Reading a minibinder's interface with ElaA, swap by swap

The target is the bacterial protein ElaA.

Target sequence: MYLTIKRFEELSIEELYEILQIRVKVFVVEQNCPYQELDYKDQFSYHVILKDEQGIKAYLRVVDKGVSFEEVSIGRVLTADRGCGLGSRILSEGIKVAKEKMNADKIKIEAQSYAKGFYEKAGFRQVSDEFLEDGIQHILMVLG

Starting binder sequence: MEELIRRVFGEDNAREALHFFSHFRDPRVAQALLDEFQEQFGDDPEAARDVLIELAERLLPLGR

Predicted structure:
Amino acid sequence: MYLTIKRFEELSIEELYEILQIRVKVFVVEQNCPYQELDYKDQFSYHVILKDEQGIKAYLRVVDKGVSFEEVSIGRVLTADRGCGLGSRILSEGIKVAKEKMNADKIKIEAQSYAKGFYEKAGFRQVSDEFLEDGIQHILMVLG
Amino acid sequence: MEELIRRVFGEDNAREALHFFSHFRDPRVAQALLDEFQEQFGDDPEAARDVLIELAERLLPLGR
Repeated sequence: MYLTIKRFEELSIEELYEILQIRVKVFVVEQNCPYQELDYKDQFSYHVILKDEQGIKAYLRVVDKGVSFEEVSIGRVLTADRGCGLGSRILSEGIKVAKEKMNADKIKIEAQSYAKGFYEKAGFRQVSDEFLEDGIQHILMVLG
Repeated sequence: MEELIRRVFGEDNAREALHFFSHFRDPRVAQALLDEFQEQFGDDPEAARDVLIELAERLLPLGR
């Protein structure tokens, strides 16, 4: 399994297409949640990818300060396979990117409400009440 | 379903669990899984939550 960490401009066209294909599959098609998934934030992000011979197995993006929030943020967190610990692993790599490459003091996320416990195990804490975004319940959480 | 979730997961974790089970397209699948949680973890909400967290990590998107 191979870890890749790239800025938007370092992605090949093929890598970008592969990322967008799986994001649309997961967040739009599988969640039955039509929204504009391509939000122009990819250009201001590190893309963190775990893949094998069969394709992307886990992915997230780490978004620059001042784009989604004043803080660095992590989003588009997904796994594509039932391997144990892939979500925890990709999140750990994303946090490392935020701290080591982007000088994050704090990391802020919009978490789907059912993932609260997953992020709490990584040290995030909830900082908002629940809210709907595109018909899905979310909370804001912060690390640091 | 809501009342069983509160019994299995406790009040503090009920909202998290409710949203997990509401993401299944087929409510019969969601109910069958919840019944299994009650059977296996009915007296242990922390164990139930630990399993829920693991399933969310393996099966569902974690953040947009």

All the structures and effects described here are computed predictions, and none has been tested in an experiment.

Is H19F together with F20Y a gain-of-affinity change to the starting binder?

Prediction: No, it greatly reduces affinity. In the binder's second helix, His19 rests against the target's Ser113 and Gln137, while Phe20 only grazes the target's Tyr114. The variant has no reliable placement on the target. Both side chains grow, so crowding is plausible, but either could be responsible.

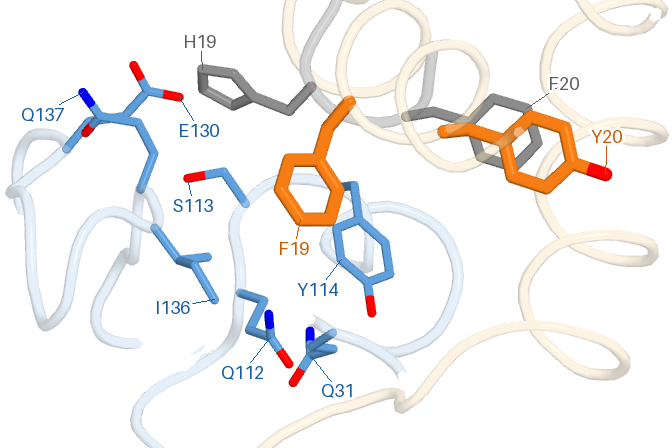
H19F and F20Y near the target's Ser113, Tyr114 and Gln137, with old side chains in gray, new ones in orange and target residues in blue. These views use one predicted model apiece and draw its polar contacts as dashes; only those that persist from model to model count as bonds in the text.

Does the variant with R58L and L60I bind the target more tightly than the running best, still the starting design?

Prediction: No, binding is much weaker. Binder Arg58, in the fourth helix, hydrogen-bonds to the backbone of target Arg82, and Leu60, in the tail that follows, lies against target Tyr114. Leucine cannot make that side-chain bond, and isoleucine branches closer to the backbone. Either might explain why no convincing complex forms.

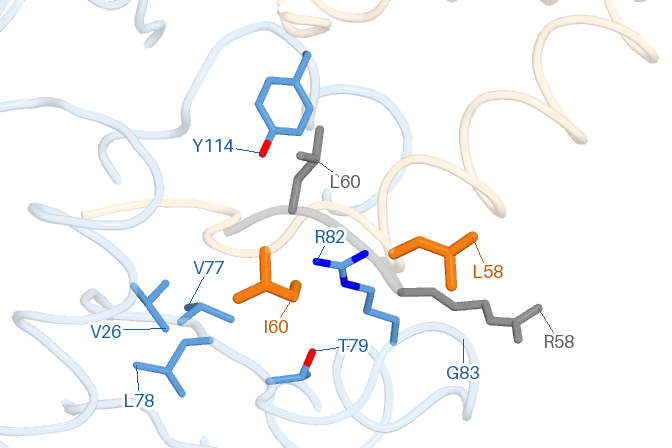
R58L and L60I with the target's Arg82, Gly83 and Tyr114.

Do R49T and R64I cost us anything in binding?

Prediction: Yes, a great deal is lost. Binder Arg49, in the fourth helix, forms a salt bridge with target Glu120. The terminal Arg64 lies against the target's Phe27, Tyr35 and Gln112, pairs its backbone with Arg76 and forms a salt bridge with Asp134. The variant's position is uncertain. Both replacements are short, branched and neutral, so lost reach is as much a suspect as lost charge.

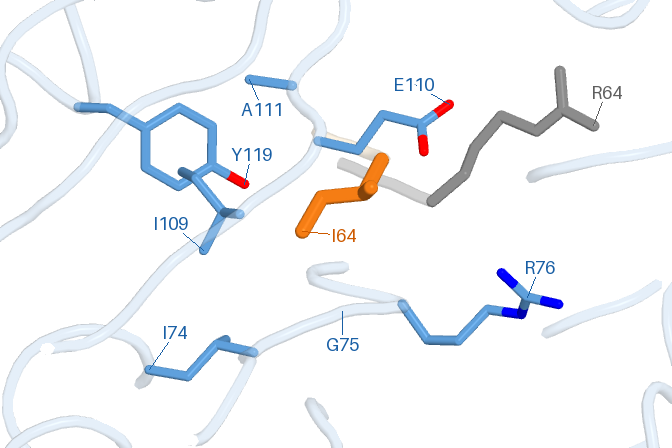
R64I with the target's Gly75, Arg76 and Tyr119.

Does the variant with E57M and R64S hold on to the target more tightly?

Prediction: Seemingly not; its grip loosens sharply, with no dependable bound arrangement. Binder Glu57, in the fourth helix, touches target Phe118 and hydrogen-bonds to the backbone of Gly87 and Ser88. Methionine lacks the carboxylate for those bonds, and serine at binder position 64 is probably too small to cover the target's Phe27 and Tyr35.

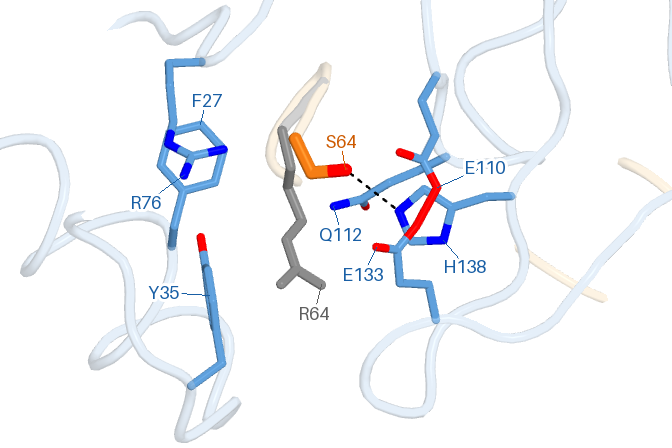
R64S with the target's Phe27, Tyr35, Arg76 and Gln112.

Is the variant with E57S and R64K a gain, a loss or neutral for binding?

Prediction: A large loss. Lysine keeps the positive charge of binder Arg64, yet the variant finds no settled place on the target. Serine may be too short to replace binder Glu57 at the target's Gly87 and Ser88, so this trial cannot tell us how lysine would fare alone.

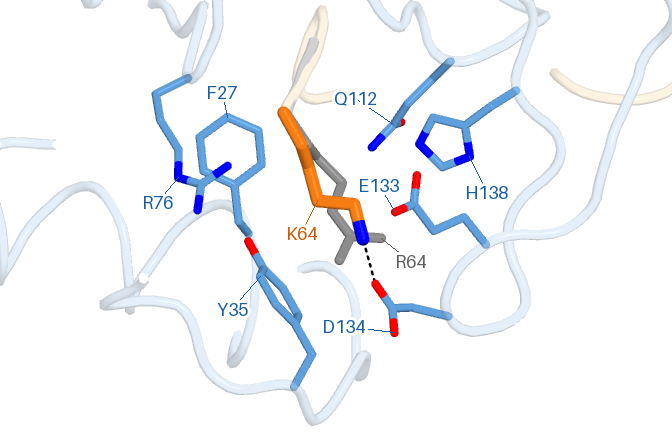
R64K with the target's Phe27, Tyr35 and Asp134.

Is P61A a gain-of-affinity swap?

Prediction: No, it reduces affinity. Pro61, in the binder's tail, nestles against the target's Val26, Phe27 and Gln31, and its backbone hydrogen-bonds to Tyr114. With alanine, the bound position becomes uncertain. The proline ring probably supplies both nonpolar surface and a stiff backbone that holds the tail in shape.

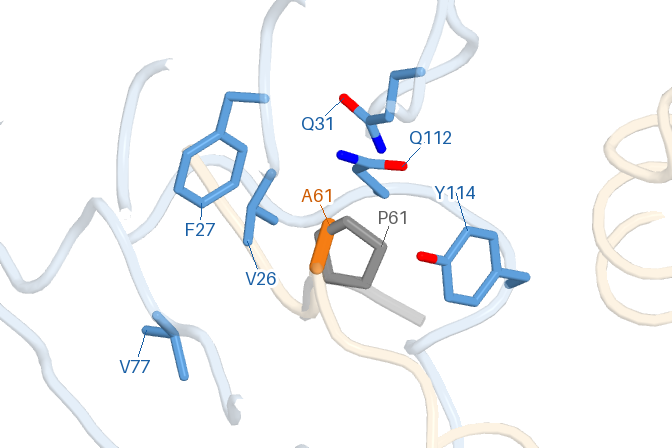
P61A with the target's Val26, Phe27, Gln31 and Tyr114.

Does the variant with A56I and L62Y bind more tightly than the running best?

Prediction: No, binding is far weaker. Binder Ala56, in the fourth helix, just brushes target Tyr114. Leu62, in the tail, sits against the target's Val77 and Phe118, with backbone hydrogen bonds to Val77 and Tyr119. No trustworthy complex emerges. Both swaps add bulk, and a rigid tyrosine ring may fit poorly where leucine sat.

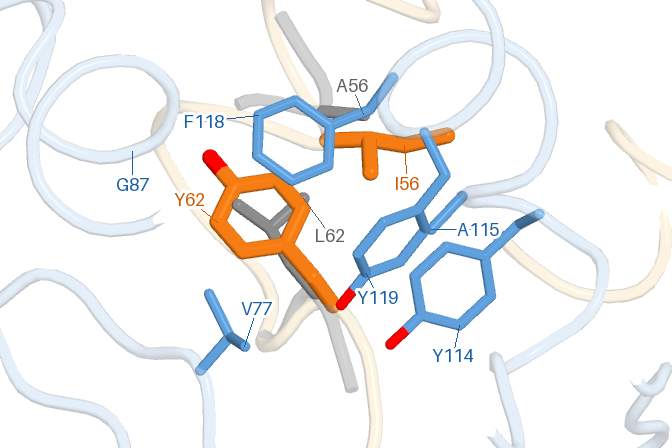
L62Y and A56I with the target's Val77, Tyr114, Phe118 and Tyr119.

Do H19S and L60F cost us anything in binding?

Prediction: No, they bring a large gain. Binder Ser19 keeps the contact with target Ser113, gives up Gln137, and now touches Tyr114 and hydrogen-bonds to its backbone. Binder Phe60 meets Tyr114 as leucine did, but with an aromatic ring. Elsewhere, binder His23 gains a hydrogen bond to target Gln31 and a contact with Ile136, and the backbone of binder Gly63 bonds to target Gln112.

A smaller residue at 19 may let the helix settle closer while the ring at 60 suits the target's tyrosine, though the credit cannot be divided. This variant becomes the running best.

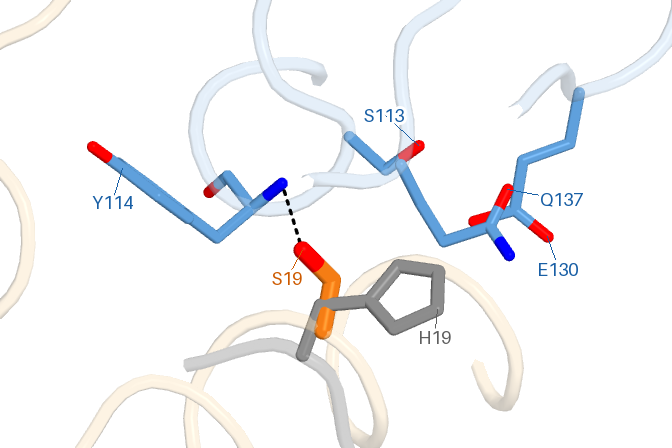
H19S with the target's Ser113, Tyr114 and Gln137.

Does the variant with E16H and I53V hold on to the target more tightly?

Prediction: Seemingly not; its grip loosens greatly, and its placement is unclear. Binder Glu16, in the second helix, lies along the target's Tyr114 and Lys116 and hydrogen-bonds to the backbone of Gly117. Binder Ile53, in the fourth, covers the target's Gly117, Phe118 and Lys121. Losing an acid and shortening a nonpolar side chain could each weaken the hold on this target helix.

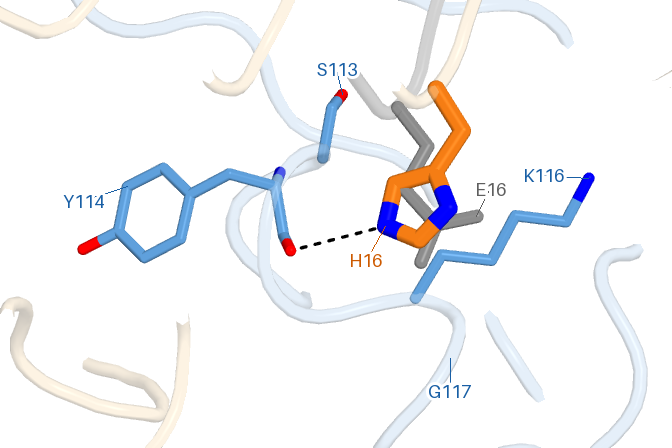
E16H with the target's Tyr114, Lys116 and Gly117.

Is the variant with D50E and L62M a gain, a loss or neutral?

Prediction: A gain. In the running best, Asp50 of the binder's fourth helix hardly reaches target Lys121, whereas the longer glutamate forms a salt bridge. Binder Met62 keeps leucine's contacts and adds the target's Tyr114 and Ala115, suggesting that a flexible chain fills this nonpolar site more fully. The pair comes out ahead even though binder Ile53 loses target Phe118 and binder Glu57 loses target Gly87. Both swaps join the running best.

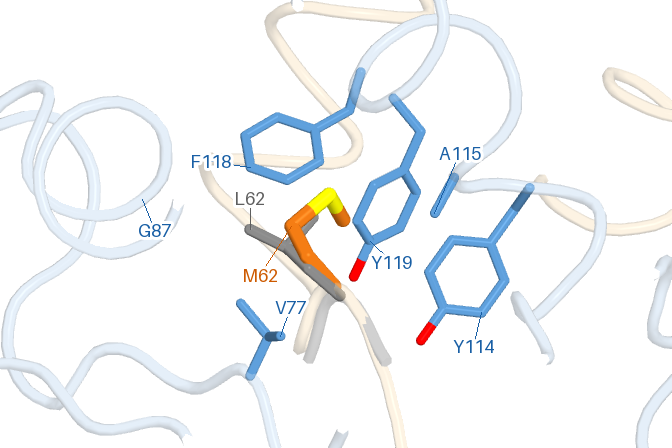
L62M with the target's Val77, Tyr114, Ala115 and Phe118.

Is M62T a gain-of-affinity swap?

Prediction: No, affinity falls steeply. Binder Met62 spans the target's Val77, Tyr114, Ala115 and Phe118, while the threonine variant has no well-defined bound position. A short, branched, partly polar side chain probably leaves unfilled the space that leucine or methionine can occupy.

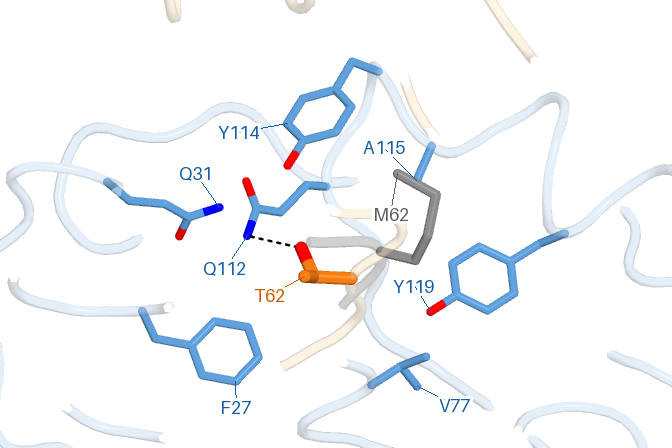
M62T with the target's Val77, Tyr114, Ala115 and Tyr119.

Does the E57D variant bind more tightly than the running best?

Prediction: No, binding is much weaker. Binder Glu57 leans on target Phe118, but aspartate only skims the target's Arg82 and Gly83. The binder also loses the backbone bond from Met62 to target Val77, along with the contacts of His23 with target Gln31 and Arg64 with target Gln112. The charge is the same, so glutamate's extra length seems to matter for seating the binder.

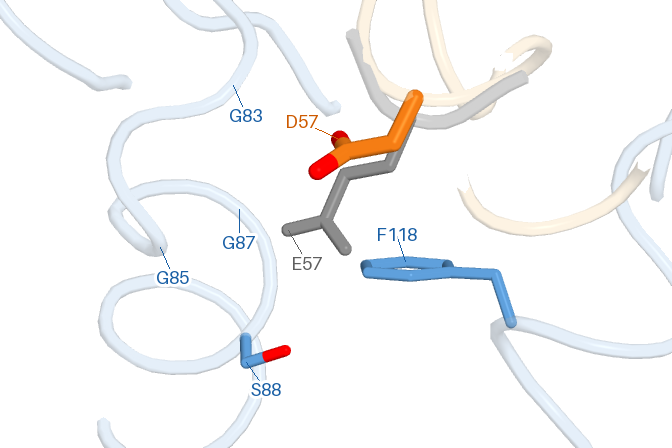
E57D with the target's Gly83, Gly87, Ser88 and Phe118.

Do M62S and G63Y cost us anything in binding?

Prediction: Yes, the loss is large, and no credible complex remains. Serine removes most of the nonpolar surface of binder Met62, much as threonine did. Binder Gly63 pairs its backbone with the target's Arg76 and Val77, a close approach that may leave no room for tyrosine.

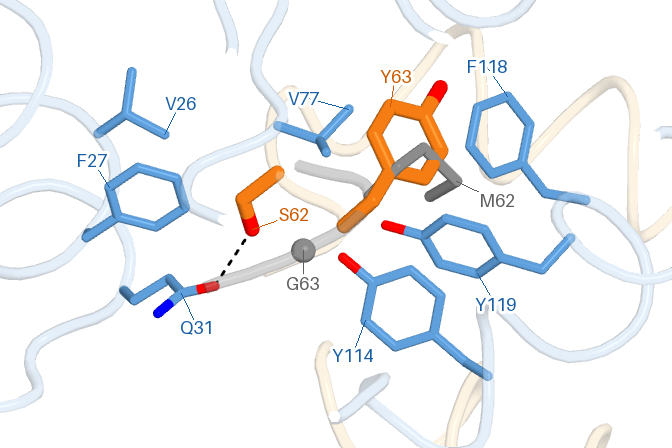
M62S and G63Y with the target's Phe27, Val77, Tyr114 and Phe118.

Does the F60M variant hold on to the target more tightly?

Prediction: Seemingly not; its grip loosens. Methionine at binder position 60 still touches target Tyr114. Binder Ile53 regains target Phe118 and binder Glu57 regains target Gly87, while binder Arg64 loses target Gln112. These shifts do not clearly explain the result, but a flat ring may match the tyrosine better than a flexible chain does.

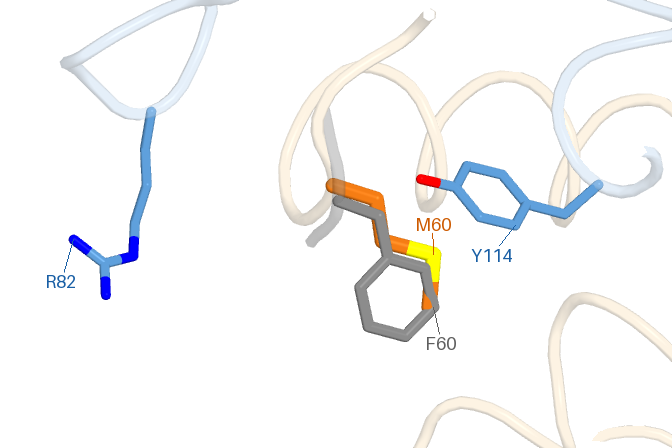
F60M with the target's Arg82 and Tyr114.

Is the variant with H23R and Q38D a gain, a loss or neutral?

Prediction: A large loss. His23, in the binder's second helix, hydrogen-bonds to target Gln31 and sits against Gln31, Tyr114 and Ile136. Arginine keeps the last two contacts but bonds to the backbone of Gln31 instead, and binder Arg15 stops resting against target Glu130. Binder position 38, in the third helix, has no lasting target contact before or after. Histidine may fit more snugly, though Asp38 could also disturb the binder itself.

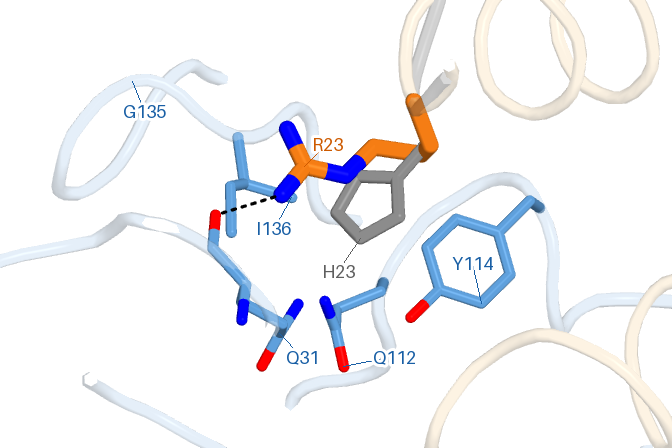
H23R with the target's Gln31, Tyr114 and Ile136.

Is E16H together with R58Q a gain-of-affinity change?

Prediction: No, it greatly reduces affinity. Binder His16 still touches the target's Tyr114 and Lys116, but its hydrogen bond goes to the backbone of Tyr114 rather than Gly117. Binder Arg58 touches target Gly83 and bonds through its backbone to Arg82, whereas glutamine scarcely meets either. Binder His23 also loses target Gln31, and binder Glu50 loses its salt bridge to target Lys121. Both trials with E16H fare badly, which casts suspicion on it without isolating it.

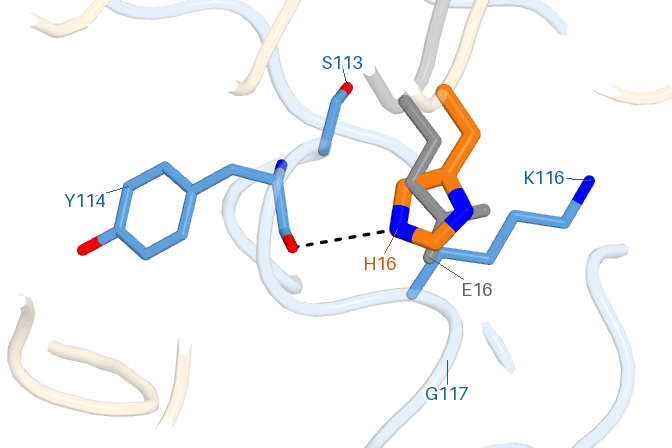
E16H with the target's Ser113, Tyr114, Lys116 and Gly117.

Does the R64M variant bind more tightly than the running best?

Prediction: Yes, it binds more tightly. Binder Met64 gives up arginine's contact and salt bridge with target Asp134, but keeps the target's Phe27, Tyr35 and Gln112 and the backbone bonds to Arg76, and adds a backbone hydrogen bond to Gln112. Nearby, binder Pro61 loses target Gln31, and binder Gly63 loses its bond to target Arg76.

This aromatic patch seems to value a long, nonpolar chain over a charge. Isoleucine and serine are shorter and lysine is charged, although each came with another swap that could account for its result. R64M is carried forward.

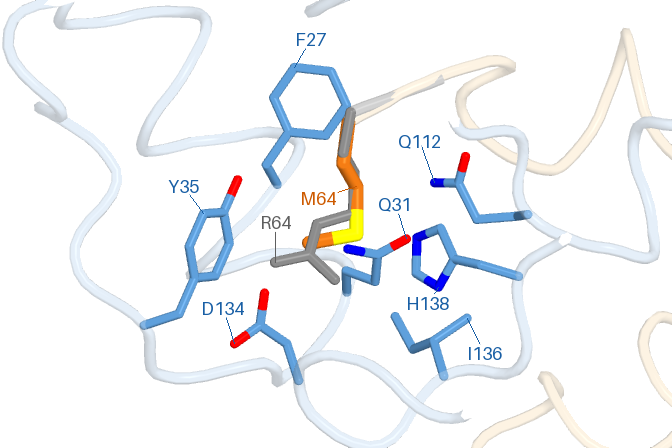
R64M with the target's Phe27, Tyr35, Gln112 and Asp134.

The best design overall carries H19S, D50E, L60F, L62M and R64M. It is predicted to bind far better than the starting design, with a confidently modelled interface.

Final binder sequence: MEELIRRVFGEDNAREALSFFSHFRDPRVAQALLDEFQEQFGDDPEAAREVLIELAERLFPMGM

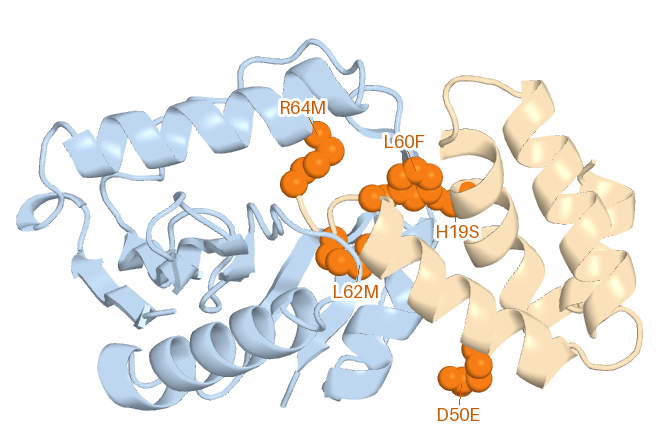
The whole final complex, with the target in pale blue, the binder in pale orange and the side chains that differ from the start as orange spheres.

What, then, does ElaA want from a binder? The predictions favor a largely nonpolar tail whose backbone pairs with the target's Arg76 and Val77. That means an aromatic ring at binder position 60 against target Tyr114, proline at 61 against target Val26 and Phe27, and a long, flexible, nonpolar chain at both 62, by target Val77 and Phe118, and 64, by target Phe27 and Tyr35. Glycine at 63 appears worth keeping.

In the helices, the predictions favor the full length of glutamate at binder position 57, near the target's Gly87, Ser88 and Phe118. With less certainty, since the evidence comes from paired swaps, they favor a small polar residue at 19, glutamate at 16, histidine at 23, isoleucine at 53 and arginine at 58. Binder Arg15, Arg49 and Glu50 supply salt bridges to the target's Glu130, Glu120 and Lys121, respectively.

The clearest things to avoid are shortening binder residue 57 or 62 and giving up the rings at 60 and 61. Added bulk at 19, 20, 56 or 63 is also suspect, as is tyrosine at 62.